# Side-chain replacements in a minibinder against TsaE

The target was tRNA threonylcarbamoyladenosine biosynthesis protein TsaE.

Target sequence: MNRHLATEADTLALGAALAQGLVPGMVIYLCGQLGAGKTTLARGVLRGLGYAGRVKSPTFALVELYKLSRLYLYHFDFYRFDDPHELRDAGLREYFNPDSVCLVEWPEKAAGLPAADMRILMQVAGTGRRVEIFTETEAGRSCLDRLKH

Starting binder sequence: GPPTLAEAKEAFAEALEAAEDDSEEAHEAVFEALEEVLDLLESSEQFLEFMRLISGPDLFGLRYVVLRRARKRGDPDATREARRILRQ

A model of the two together, with the target as the first chain:
């Protein structure tokens, strides 16, 4: 899928639509340059799953946990993670489990991550954004198919 | 003149408080201020002391940056203690 997002509201709406197809156990990579809208997309997903609180960037926490009515969601930001072999030492591997959805910003900064079900590439395009979505698994394809509805 | 350790720590605390707005500029200022503190630390004990001041699950990633810098000093006992502190 390839789509233009003219505004921040369009990015939030895409996130909310994506949320409808998420099932526990899914890993989603959010790729793109700094400022491309990855955290805004994640905020849209959380709002689409019914989270009403403040969604903070996980920049300082490395991971933010959200307990939602039908799943747990972990939002990672590996931007400052510069040793690809330290995932185990940081104790983060346990967050990737069958009961959770993981949204992973800057996945290329960490080694040993599970393969993604879906990869979302976000790019600055003038005053808006361009998004491309790639699916790697049946869960990812099913989620993308629901997004089109 | 160059900042003292105490001045650098205060600048870091101020940057962290200002980052409540969650802007990318404010986040970058926190990491820049953090690096300034870390550049002024001279011993493993100073790294561990500073790391203990960065408390709570919300700041785990900042503690991780401190651990990374402490590990580069090549002190395995201090590195082991820093890993213990990281998870607090």
């Amino acid at each position: 899928m390839n789509r233009h997002l003219a505004t921040e509201a369009d990015t939030l709406a895409l996130g909310a639509a994506l949320a409808q197809g998420l099932v526990p156990g899914m890993v989603i990579y959010l790729c793109g340059q700094l400022g491309a809208g990855k955290t805004t997309l994640a905020r849209g997903v959380l709002r689409g799953l019914g989270y009403a609180g403040r969604v903070k960037s996980p920049t300082f926490a490395l991971v933010e946990l959200y307990k939602l009515s039908r799943l747990y969601l972990y939002h990672f930001d590996f931007y400052r993670f510069d040793d690809p072999h330290e995932l185990r030492d940081a104790g983060l591997r346990e967050y990737f489990n069958p009961d959770s959805v993981c949204l992973v910003e800057w996945p290329e900064k960490a080694a040993g991550l599970p393969a993604a079900d879906m990869r979302i590439l976000m790019q600055v395009a003038g005053t808006g954004r361009r998004v491309e979505i790639f699916t790697e698994t049946e869960a990812g394809r099913s989620c993308l198919d629901r997004l089109k509805h | 003149g160059p900042p003292t350790l105490a001045e650098a720590k205060e600048a870091f605390a101020e940057a962290l408080e200002a980052a409540e707005d969650d802007s990318e500029e404010a986040h970058e200022a926190v990491f820049e201020a953090l690096e300034e503190v870390l550049d002024l630390l001279e011993s493993s004990e100073q790294f561990l002391e500073f790391m203990r001041l960065i408390s709570g699950p919300d700041l785990f990633g900042l503690r991780y940056v401190v651990l990374r810098r402490a590990r580069k000093r090549g002190d395995p006992d201090a590195t082991r203690e820093a890993r213990r502190i990281l998870r607090q």

All structures and effects described here came from computational prediction, not measurement, and real binding may differ.

## 1. p.Asp22Tyr

For predicted binding to the target, p.Asp22Tyr was detrimental. In the starting design, which served as the first template, the binder's loop residue Asp22 hydrogen-bonded to the backbone of target Ser57. The tyrosine mutant could not be placed reliably on the target, so its contacts were unknown. A bulky ring may have been a poor substitute for a compact hydrogen-bond acceptor. The template was retained.

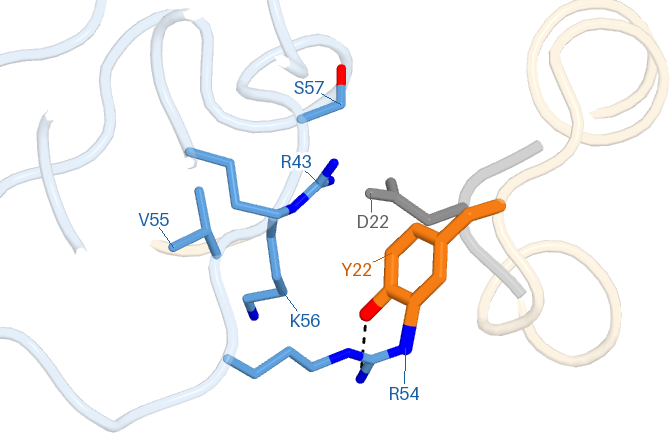
Binder p.Asp22Tyr near target Arg54, Lys56 and Ser57, with the old side chain in gray, the new one in orange and target residues in blue. Throughout, dashed lines are the polar contacts of just the one model drawn; the description keeps to bonds found in a majority of the models.

## 2. p.Gly61Met

In the p.Gly61Met mutant, the modelled association was much stronger than in the template. Gly61, in binder helix 4, had offered only a backbone hydrogen bond to target Phe60. Methionine kept that bond and added side-chain contacts with target Thr59, Phe60, Leu62, Arg80 and Phe81. Another backbone bond to target Phe60 shifted from binder Leu62 to binder Phe60. The long, flexible side chain probably filled a largely nonpolar space that glycine had left empty. This mutant became the template.

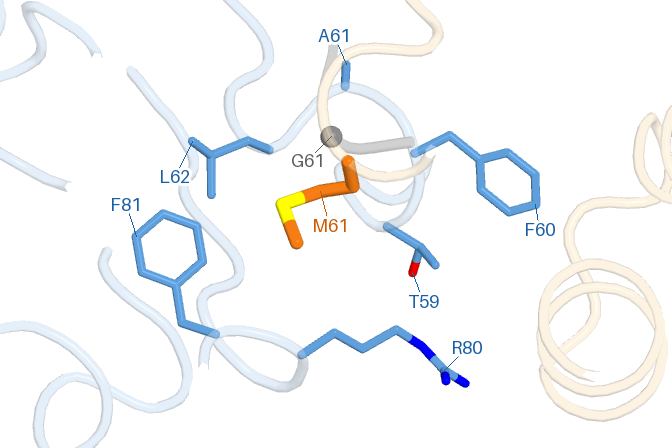
Binder p.Gly61Met among target Thr59, Phe60, Leu62, Arg80 and Phe81.

## 3. p.Glu20Asp and p.Phe31Arg

The pairing of p.Glu20Asp with p.Phe31Arg was notable for greatly impairing predicted binding. In binder helix 1, Asp20 preserved the backbone hydrogen bond and salt bridge that Glu20 had made with target Arg54. In helix 2, Phe31 had rested against target Thr59, Phe60 and Arg80, whereas Arg31 touched only Arg80, bringing two positive charges together.

Binder Asp22 gained contact with target Lys56, but binder Leu16 and Ala19 left target Phe60, and binder His27 lost a hydrogen bond to target Thr59. The contacts pointed to Arg31 as the likelier cause, although this mutant could not separate the two replacements. Neither was kept.

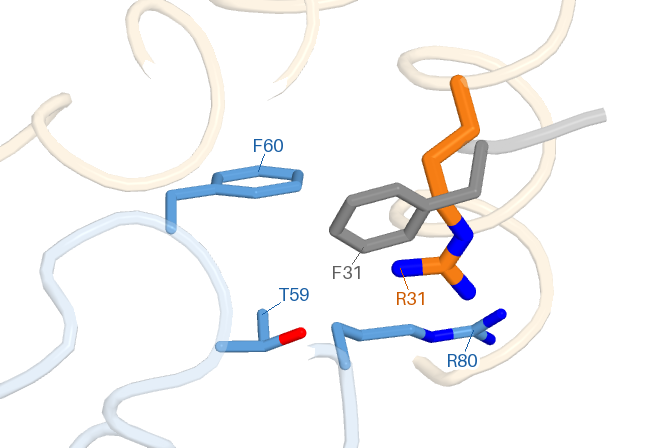
Binder p.Phe31Arg beside target Thr59, Phe60 and Arg80.

## 4. p.Met61Ala

Computed binding after p.Met61Ala was worse than that of the template. Alanine maintained the backbone bond and some packing with target Phe60, but could not reach target Thr59, Leu62, Arg80 or Phe81. A new salt bridge between binder Asp22 and target Arg43 evidently did not compensate. Together with the glycine comparison, this suggested that the site rewarded a side chain long enough to fill it. Met61 stayed.

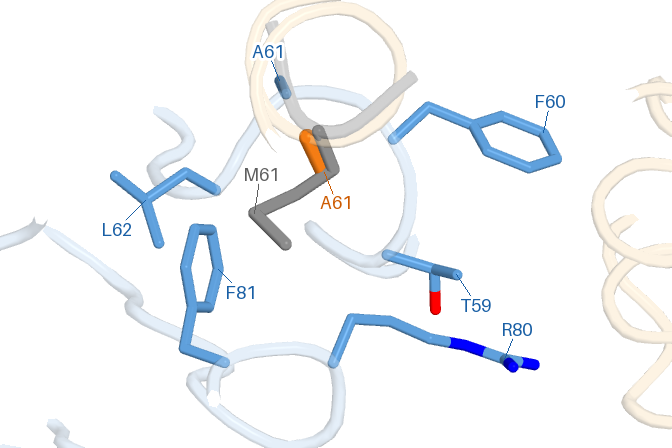
Binder p.Met61Ala with target Thr59, Phe60, Leu62, Arg80 and Phe81.

## 5. p.Val30Lys

In terms of expected binding, p.Val30Lys was highly detrimental. Val30, in binder helix 2, had lain against the ring of target Phe60. No dependable binding arrangement emerged for the mutant. A long, charged side chain was plausibly hard to accommodate where a small hydrophobic one had met an aromatic surface. The replacement was discarded.

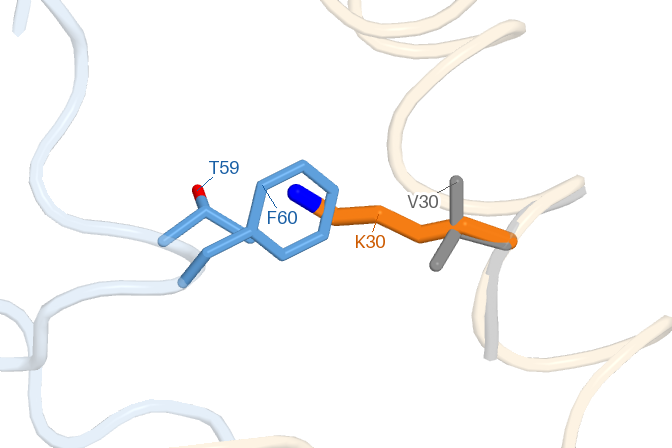
Binder p.Val30Lys, overlaid on the template's pose, near target Thr59 and Phe60.

## 6. p.Phe60Met

The p.Phe60Met mutant was predicted to hold the target more weakly than the template did. The binder's own Phe60, in helix 4, had contacted target Ala61, Leu62 and Ala90 while forming a backbone hydrogen bond with target Phe60. Methionine retained that bond but packed only against Leu62, and a salt bridge from binder Arg71 to target Glu86 disappeared. The broad ring apparently covered this nonpolar patch better than a slender chain could, and it was retained.

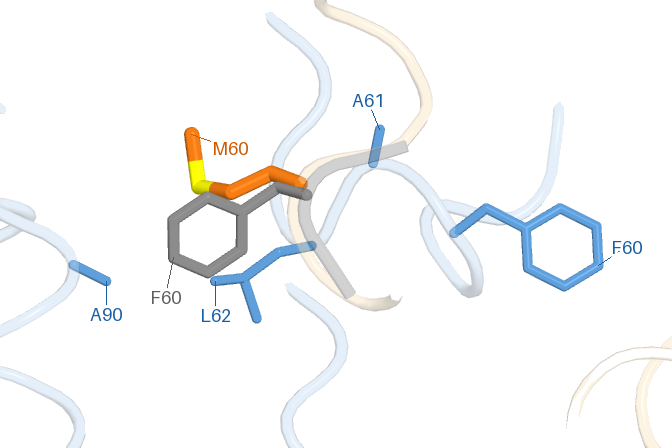
Binder p.Phe60Met with target Phe60, Ala61, Leu62 and Ala90.

## 7. p.Asp22Ser

The p.Asp22Ser replacement merited attention because it severely impaired modelled binding. Binder Asp22 had both touched target Ser57 and hydrogen-bonded to its backbone, while serine formed no persistent contact with the target. The bond between binder His27 and target Thr59 was also lost. Although polar, serine was perhaps too short to anchor the loop, and it lacked a negative charge to complement the basic target residues nearby. The template was unchanged.

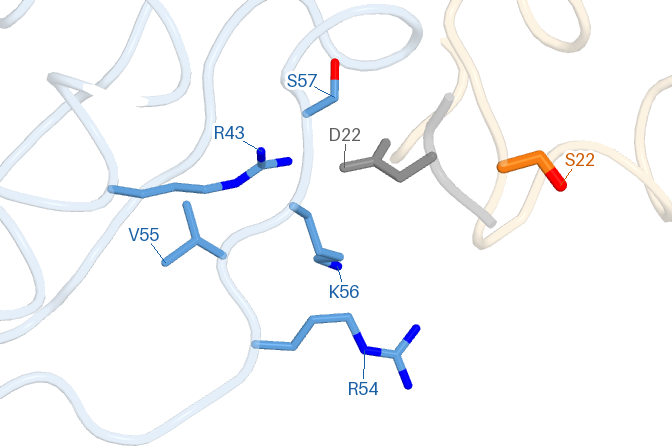
Binder p.Asp22Ser near target Arg43, Arg54, Lys56 and Ser57.

## 8. p.Val30Trp

Predicted binding after p.Val30Trp fell far below that of the template. Binder Val30 had packed against target Phe60, but with tryptophan the position of the binder was too uncertain for contacts to be assigned. Since a large aromatic residue fared badly, as lysine had, charge alone could not account for both results. Limited room beside the target's ring was a reasonable common explanation. Val30 was kept.

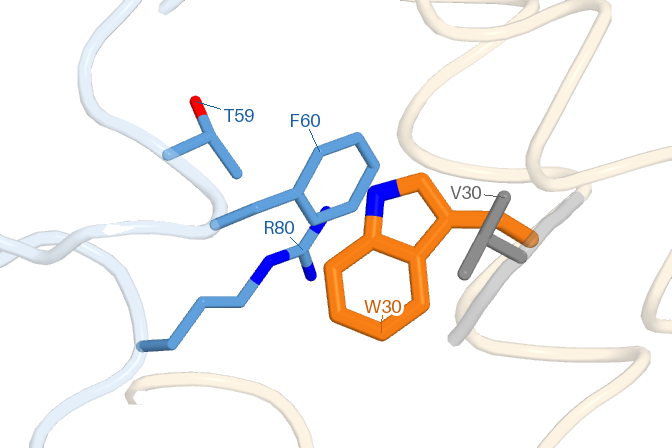
Binder p.Val30Trp with target Thr59, Phe60 and Arg80.

## 9. p.Asp22Tyr with Met61 present

On the template carrying Met61, p.Asp22Tyr was strongly detrimental to computed binding. Tyrosine gave up the aspartate's packing and hydrogen bond with target Ser57 and merely grazed target Arg54. Hydrogen bonds from the binder's Glu20 backbone to target Arg54, and from binder His27 to target Thr59, were lost too. The ring therefore seemed to disturb the interface on both sides of the loop. It was not adopted.

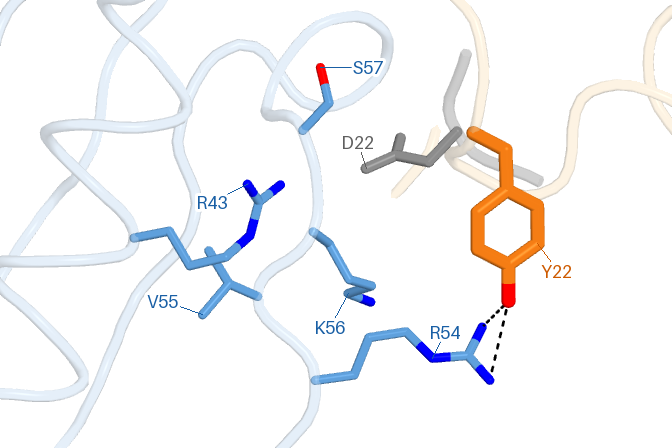
Binder p.Asp22Tyr near target Arg54, Val55, Lys56 and Ser57.

## 10. p.Phe31Arg

With p.Phe31Arg alone, the modelled association was far weaker than in the template. Arginine formed a hydrogen bond with target Thr59, but surrendered the phenylalanine's packing against target Thr59 and Phe60 and again lay against the like-charged target Arg80. Binder Ala19 lost contact with target Phe60, and binder His27 lost its bond to Thr59.

This replacement was thus sufficient for a large predicted loss without p.Glu20Asp, whose own effect remained unknown. Lost aromatic packing and charge repulsion probably both contributed. The template was retained.

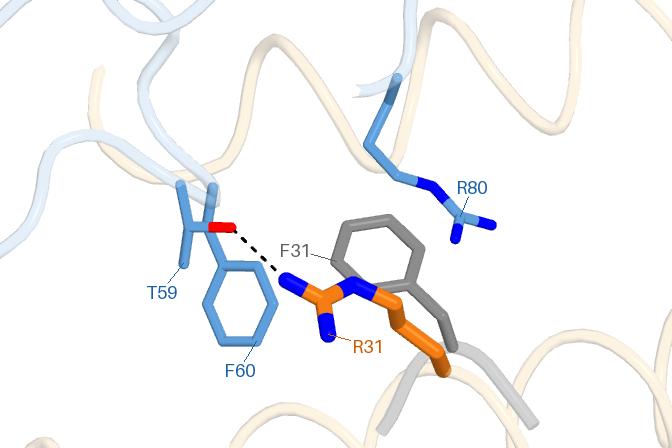
Binder p.Phe31Arg next to target Thr59, Phe60 and Arg80.

## 11. p.Phe60Ile

The p.Phe60Ile replacement was of interest because it sharply reduced predicted binding. Like methionine at this binder position, isoleucine preserved the backbone bond with target Phe60 and the contact with target Leu62, but missed target Ala61 and Ala90. Hydrophobicity alone appeared insufficient without the ring's reach. The contacts did not explain why the loss was larger than with methionine. Binder Phe60 remained.

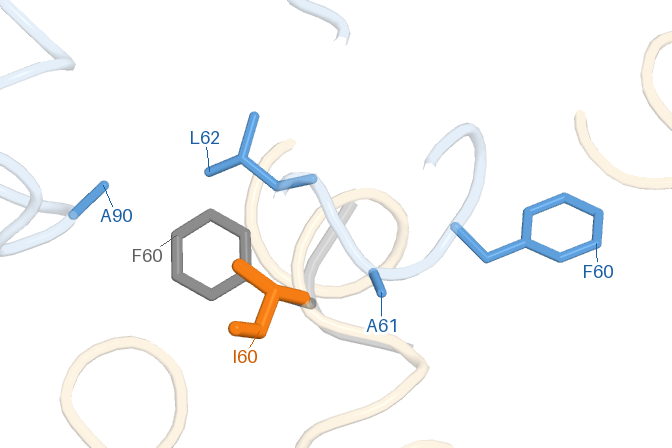
Binder p.Phe60Ile with target Phe60, Ala61, Leu62 and Ala90.

## 12. p.Asp22Gln

Expected binding after p.Asp22Gln was poorer than that of the template. Glutamine only brushed target Arg54, Lys56 and Ser57, without reproducing the aspartate's hydrogen bond to the Ser57 backbone. Binder Asp58 gained a salt bridge with target Lys56, while binder His27 again lost its bond to target Thr59. Tyrosine, serine and glutamine had now all fallen short, suggesting that the site depended on aspartate's length, its charge or both. Asp22 was kept.

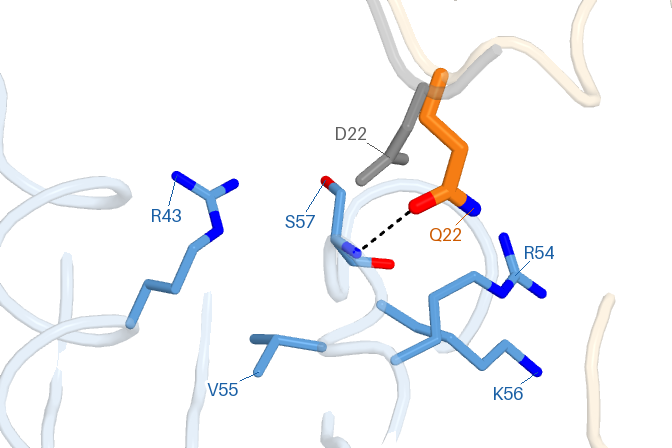
Binder p.Asp22Gln near target Arg54, Lys56 and Ser57.

## 13. p.Glu25Ala

As far as predicted binding went, p.Glu25Ala was beneficial. Neither glutamate nor alanine at this position in binder helix 2 made a lasting contact with the target, so the contacts offered no explanation. Alanine favors helices, and it may have eased repulsion within an acidic stretch of the binder, but this was conjecture. The mutant became the new template.

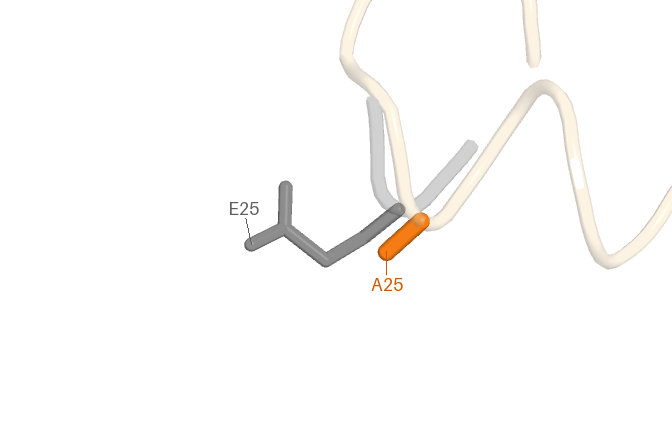
Binder p.Glu25Ala, with no target residue close enough to be drawn.

## 14. p.Leu67Gln

In the p.Leu67Gln mutant, the computed interaction was weaker than in the template. Both side chains, in binder helix 4, made only marginal contact with target Glu86. The one other change, the separation of binder Asp58 from the like-charged target Glu64, would ordinarily have been favorable. The contacts therefore left the result unexplained, though leucine may have supported the helix better. The replacement was dropped.

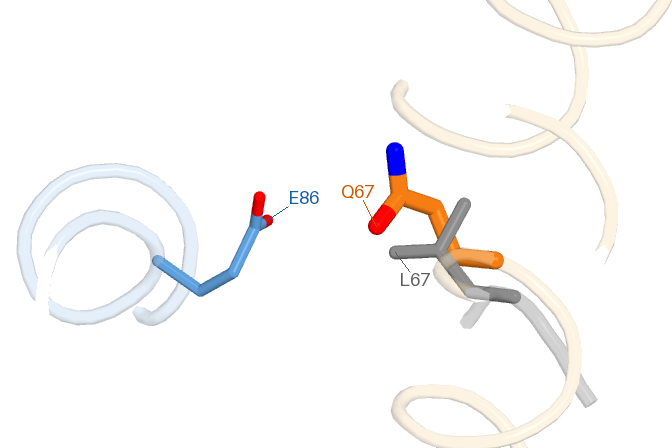
Binder p.Leu67Gln near target Glu86.

## 15. p.Phe31Tyr and p.Tyr64Met

The combination of p.Phe31Tyr and p.Tyr64Met deserved notice because it greatly improved predicted binding. Binder Tyr31 kept the ring contacts with target Phe60 and Arg80, and exchanged packing on target Thr59 for a hydrogen bond to its backbone. In binder helix 4, Met64 gave up the tyrosine's hydrogen bonds to target Asp82 and Asp83, stayed against target Phe81 and Glu86, and additionally reached target Asp89.

Neighboring contacts also shifted. Binder Leu67 and Arg71 packed against target Asp89 and His85, respectively, and binder Arg68 switched its salt bridge from target Asp82 to Glu86. Binder His27 lost its hydrogen bond, and Met61 its packing, with target Thr59. The added hydroxyl may have secured the target loop while the flexible methionine let helix 4 settle, but neither replacement was tested alone. Both were carried into the template.

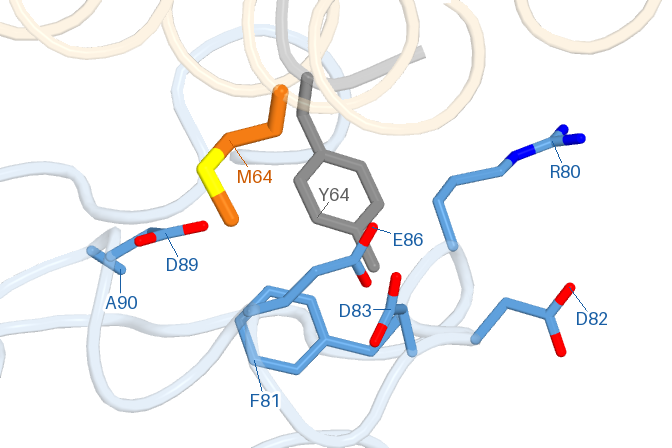
Binder p.Tyr64Met with target Phe81, Asp82, Asp83, Glu86 and Asp89.

## 16. p.Tyr31Arg and p.Met64Gln

Modelled binding after p.Tyr31Arg and p.Met64Gln was much worse than that of the template. Binder Tyr31 had engaged target Thr59, Phe60 and Arg80, and Met64 had lain against target Phe81, Glu86 and Asp89. With both replaced, no trustworthy complex was obtained. Arg31 had already been unfavorable on an earlier template, making it a likely contributor, but the share due to the polar Gln64 could not be determined. Neither was kept.

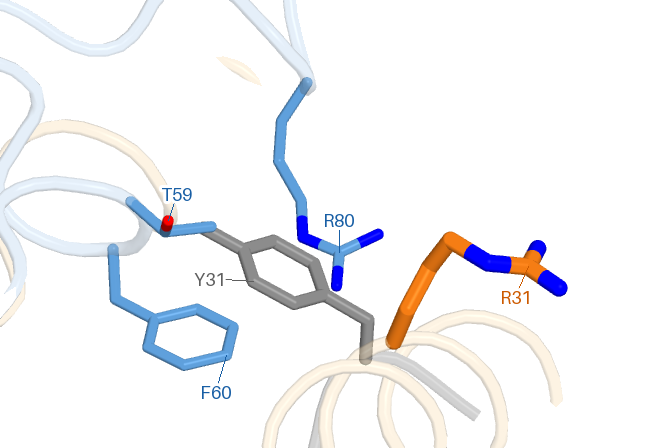
Binder p.Tyr31Arg with target Thr59, Phe60 and Arg80.

## 17. p.Leu67Met and p.Leu86Val

Together, p.Leu67Met and p.Leu86Val were detrimental to expected binding. Both binder leucines, in helices 4 and 5 respectively, had packed against target Asp89. Met67 preserved its contact, whereas the shorter Val86 scarcely reached that residue. Looser packing at position 86 was a plausible cause, although an effect of Met67 could not be excluded. Both leucines stayed.

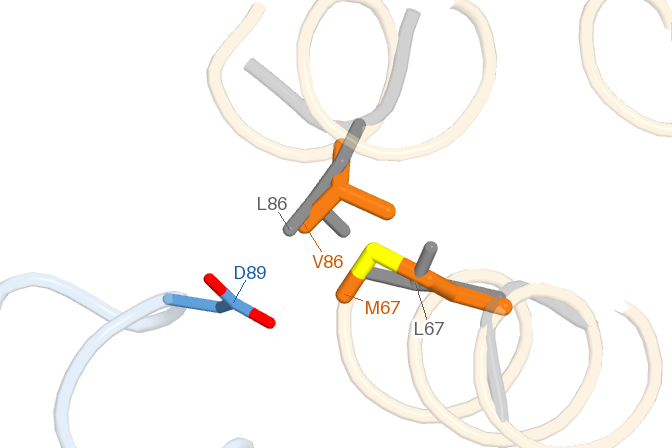
Binder p.Leu67Met and p.Leu86Val near target Asp89.

## 18. p.Leu86Lys

In the p.Leu86Lys mutant, the predicted association was far weaker than in the template. Binder Lys86 kept the leucine's packing against target Asp89 and added both a salt bridge and a hydrogen bond to that residue's backbone. However, binder Met64 and Leu67 lost contact with Asp89, and binder Phe60 no longer touched target Ala61. The new charge pair seemed to come at the expense of surrounding packing, which leucine may have been better shaped to support. The template was retained.

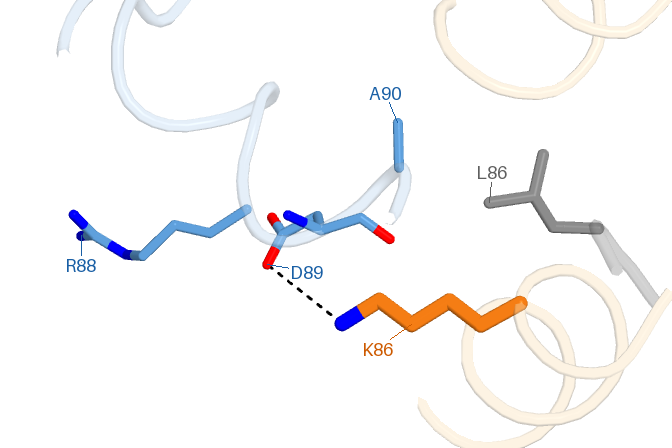
Binder p.Leu86Lys with target Arg88, Asp89 and Ala90, with the template binder overlaid on the mutant's pose.

## Final design and predicted preferences of the target

The best design overall was mutant 15, which carried p.Glu25Ala, p.Phe31Tyr, p.Gly61Met and p.Tyr64Met. It was predicted to bind far better than the starting design, and its interface was modelled with confidence.

Final binder sequence: GPPTLAEAKEAFAEALEAAEDDSEAAHEAVYEALEEVLDLLESSEQFLEFMRLISGPDLFMLRMVVLRRARKRGDPDATREARRILRQ

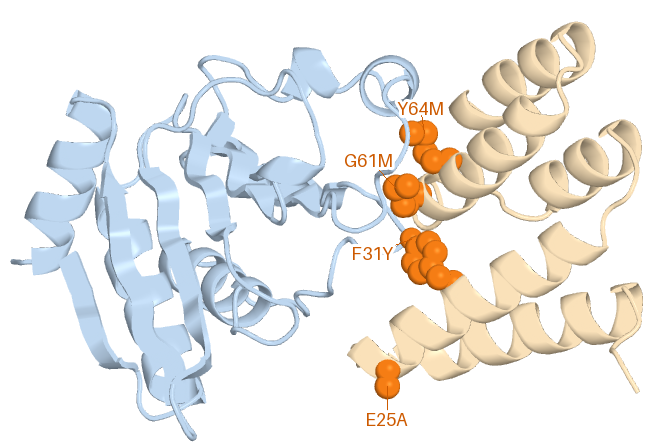
The whole final complex, with the target in pale blue, the binder in pale orange and the side chains that differ from the start as orange spheres.

The predictions favored close, mostly nonpolar packing around target Phe60, which was surrounded by binder Ala19, His27, Val30, Tyr31, Met61 and Leu62. They called for a compact hydrophobic residue at binder position 30, an aromatic ring at 31, a long nonpolar side chain at 61, and phenylalanine at 60 to span target Ala61, Leu62 and Ala90. Tyr31 and Met64 were favored as a pair, along with leucines at 67 and 86 beside target Asp89 and alanine at the noncontacting position 25.

Among polar contacts, the predictions favored binder Asp22 against the backbone of target Ser57. Backbone bonds to target Phe60 and Ala61 were also present, as were salt bridges from binder Glu20, Glu28, Arg68 and Arg71 to target Arg54, Arg80, Glu86 and Asp89, respectively, though the importance of these was not individually tested.

The predictions argued against bulky or charged residues at binder position 30, a positive charge at 31 facing target Arg80, smaller side chains at 60 or 61, glutamine at 67, and loss of the aspartate at 22. They also disfavored lysine at 86, where a new salt bridge came with a loss of neighboring packing.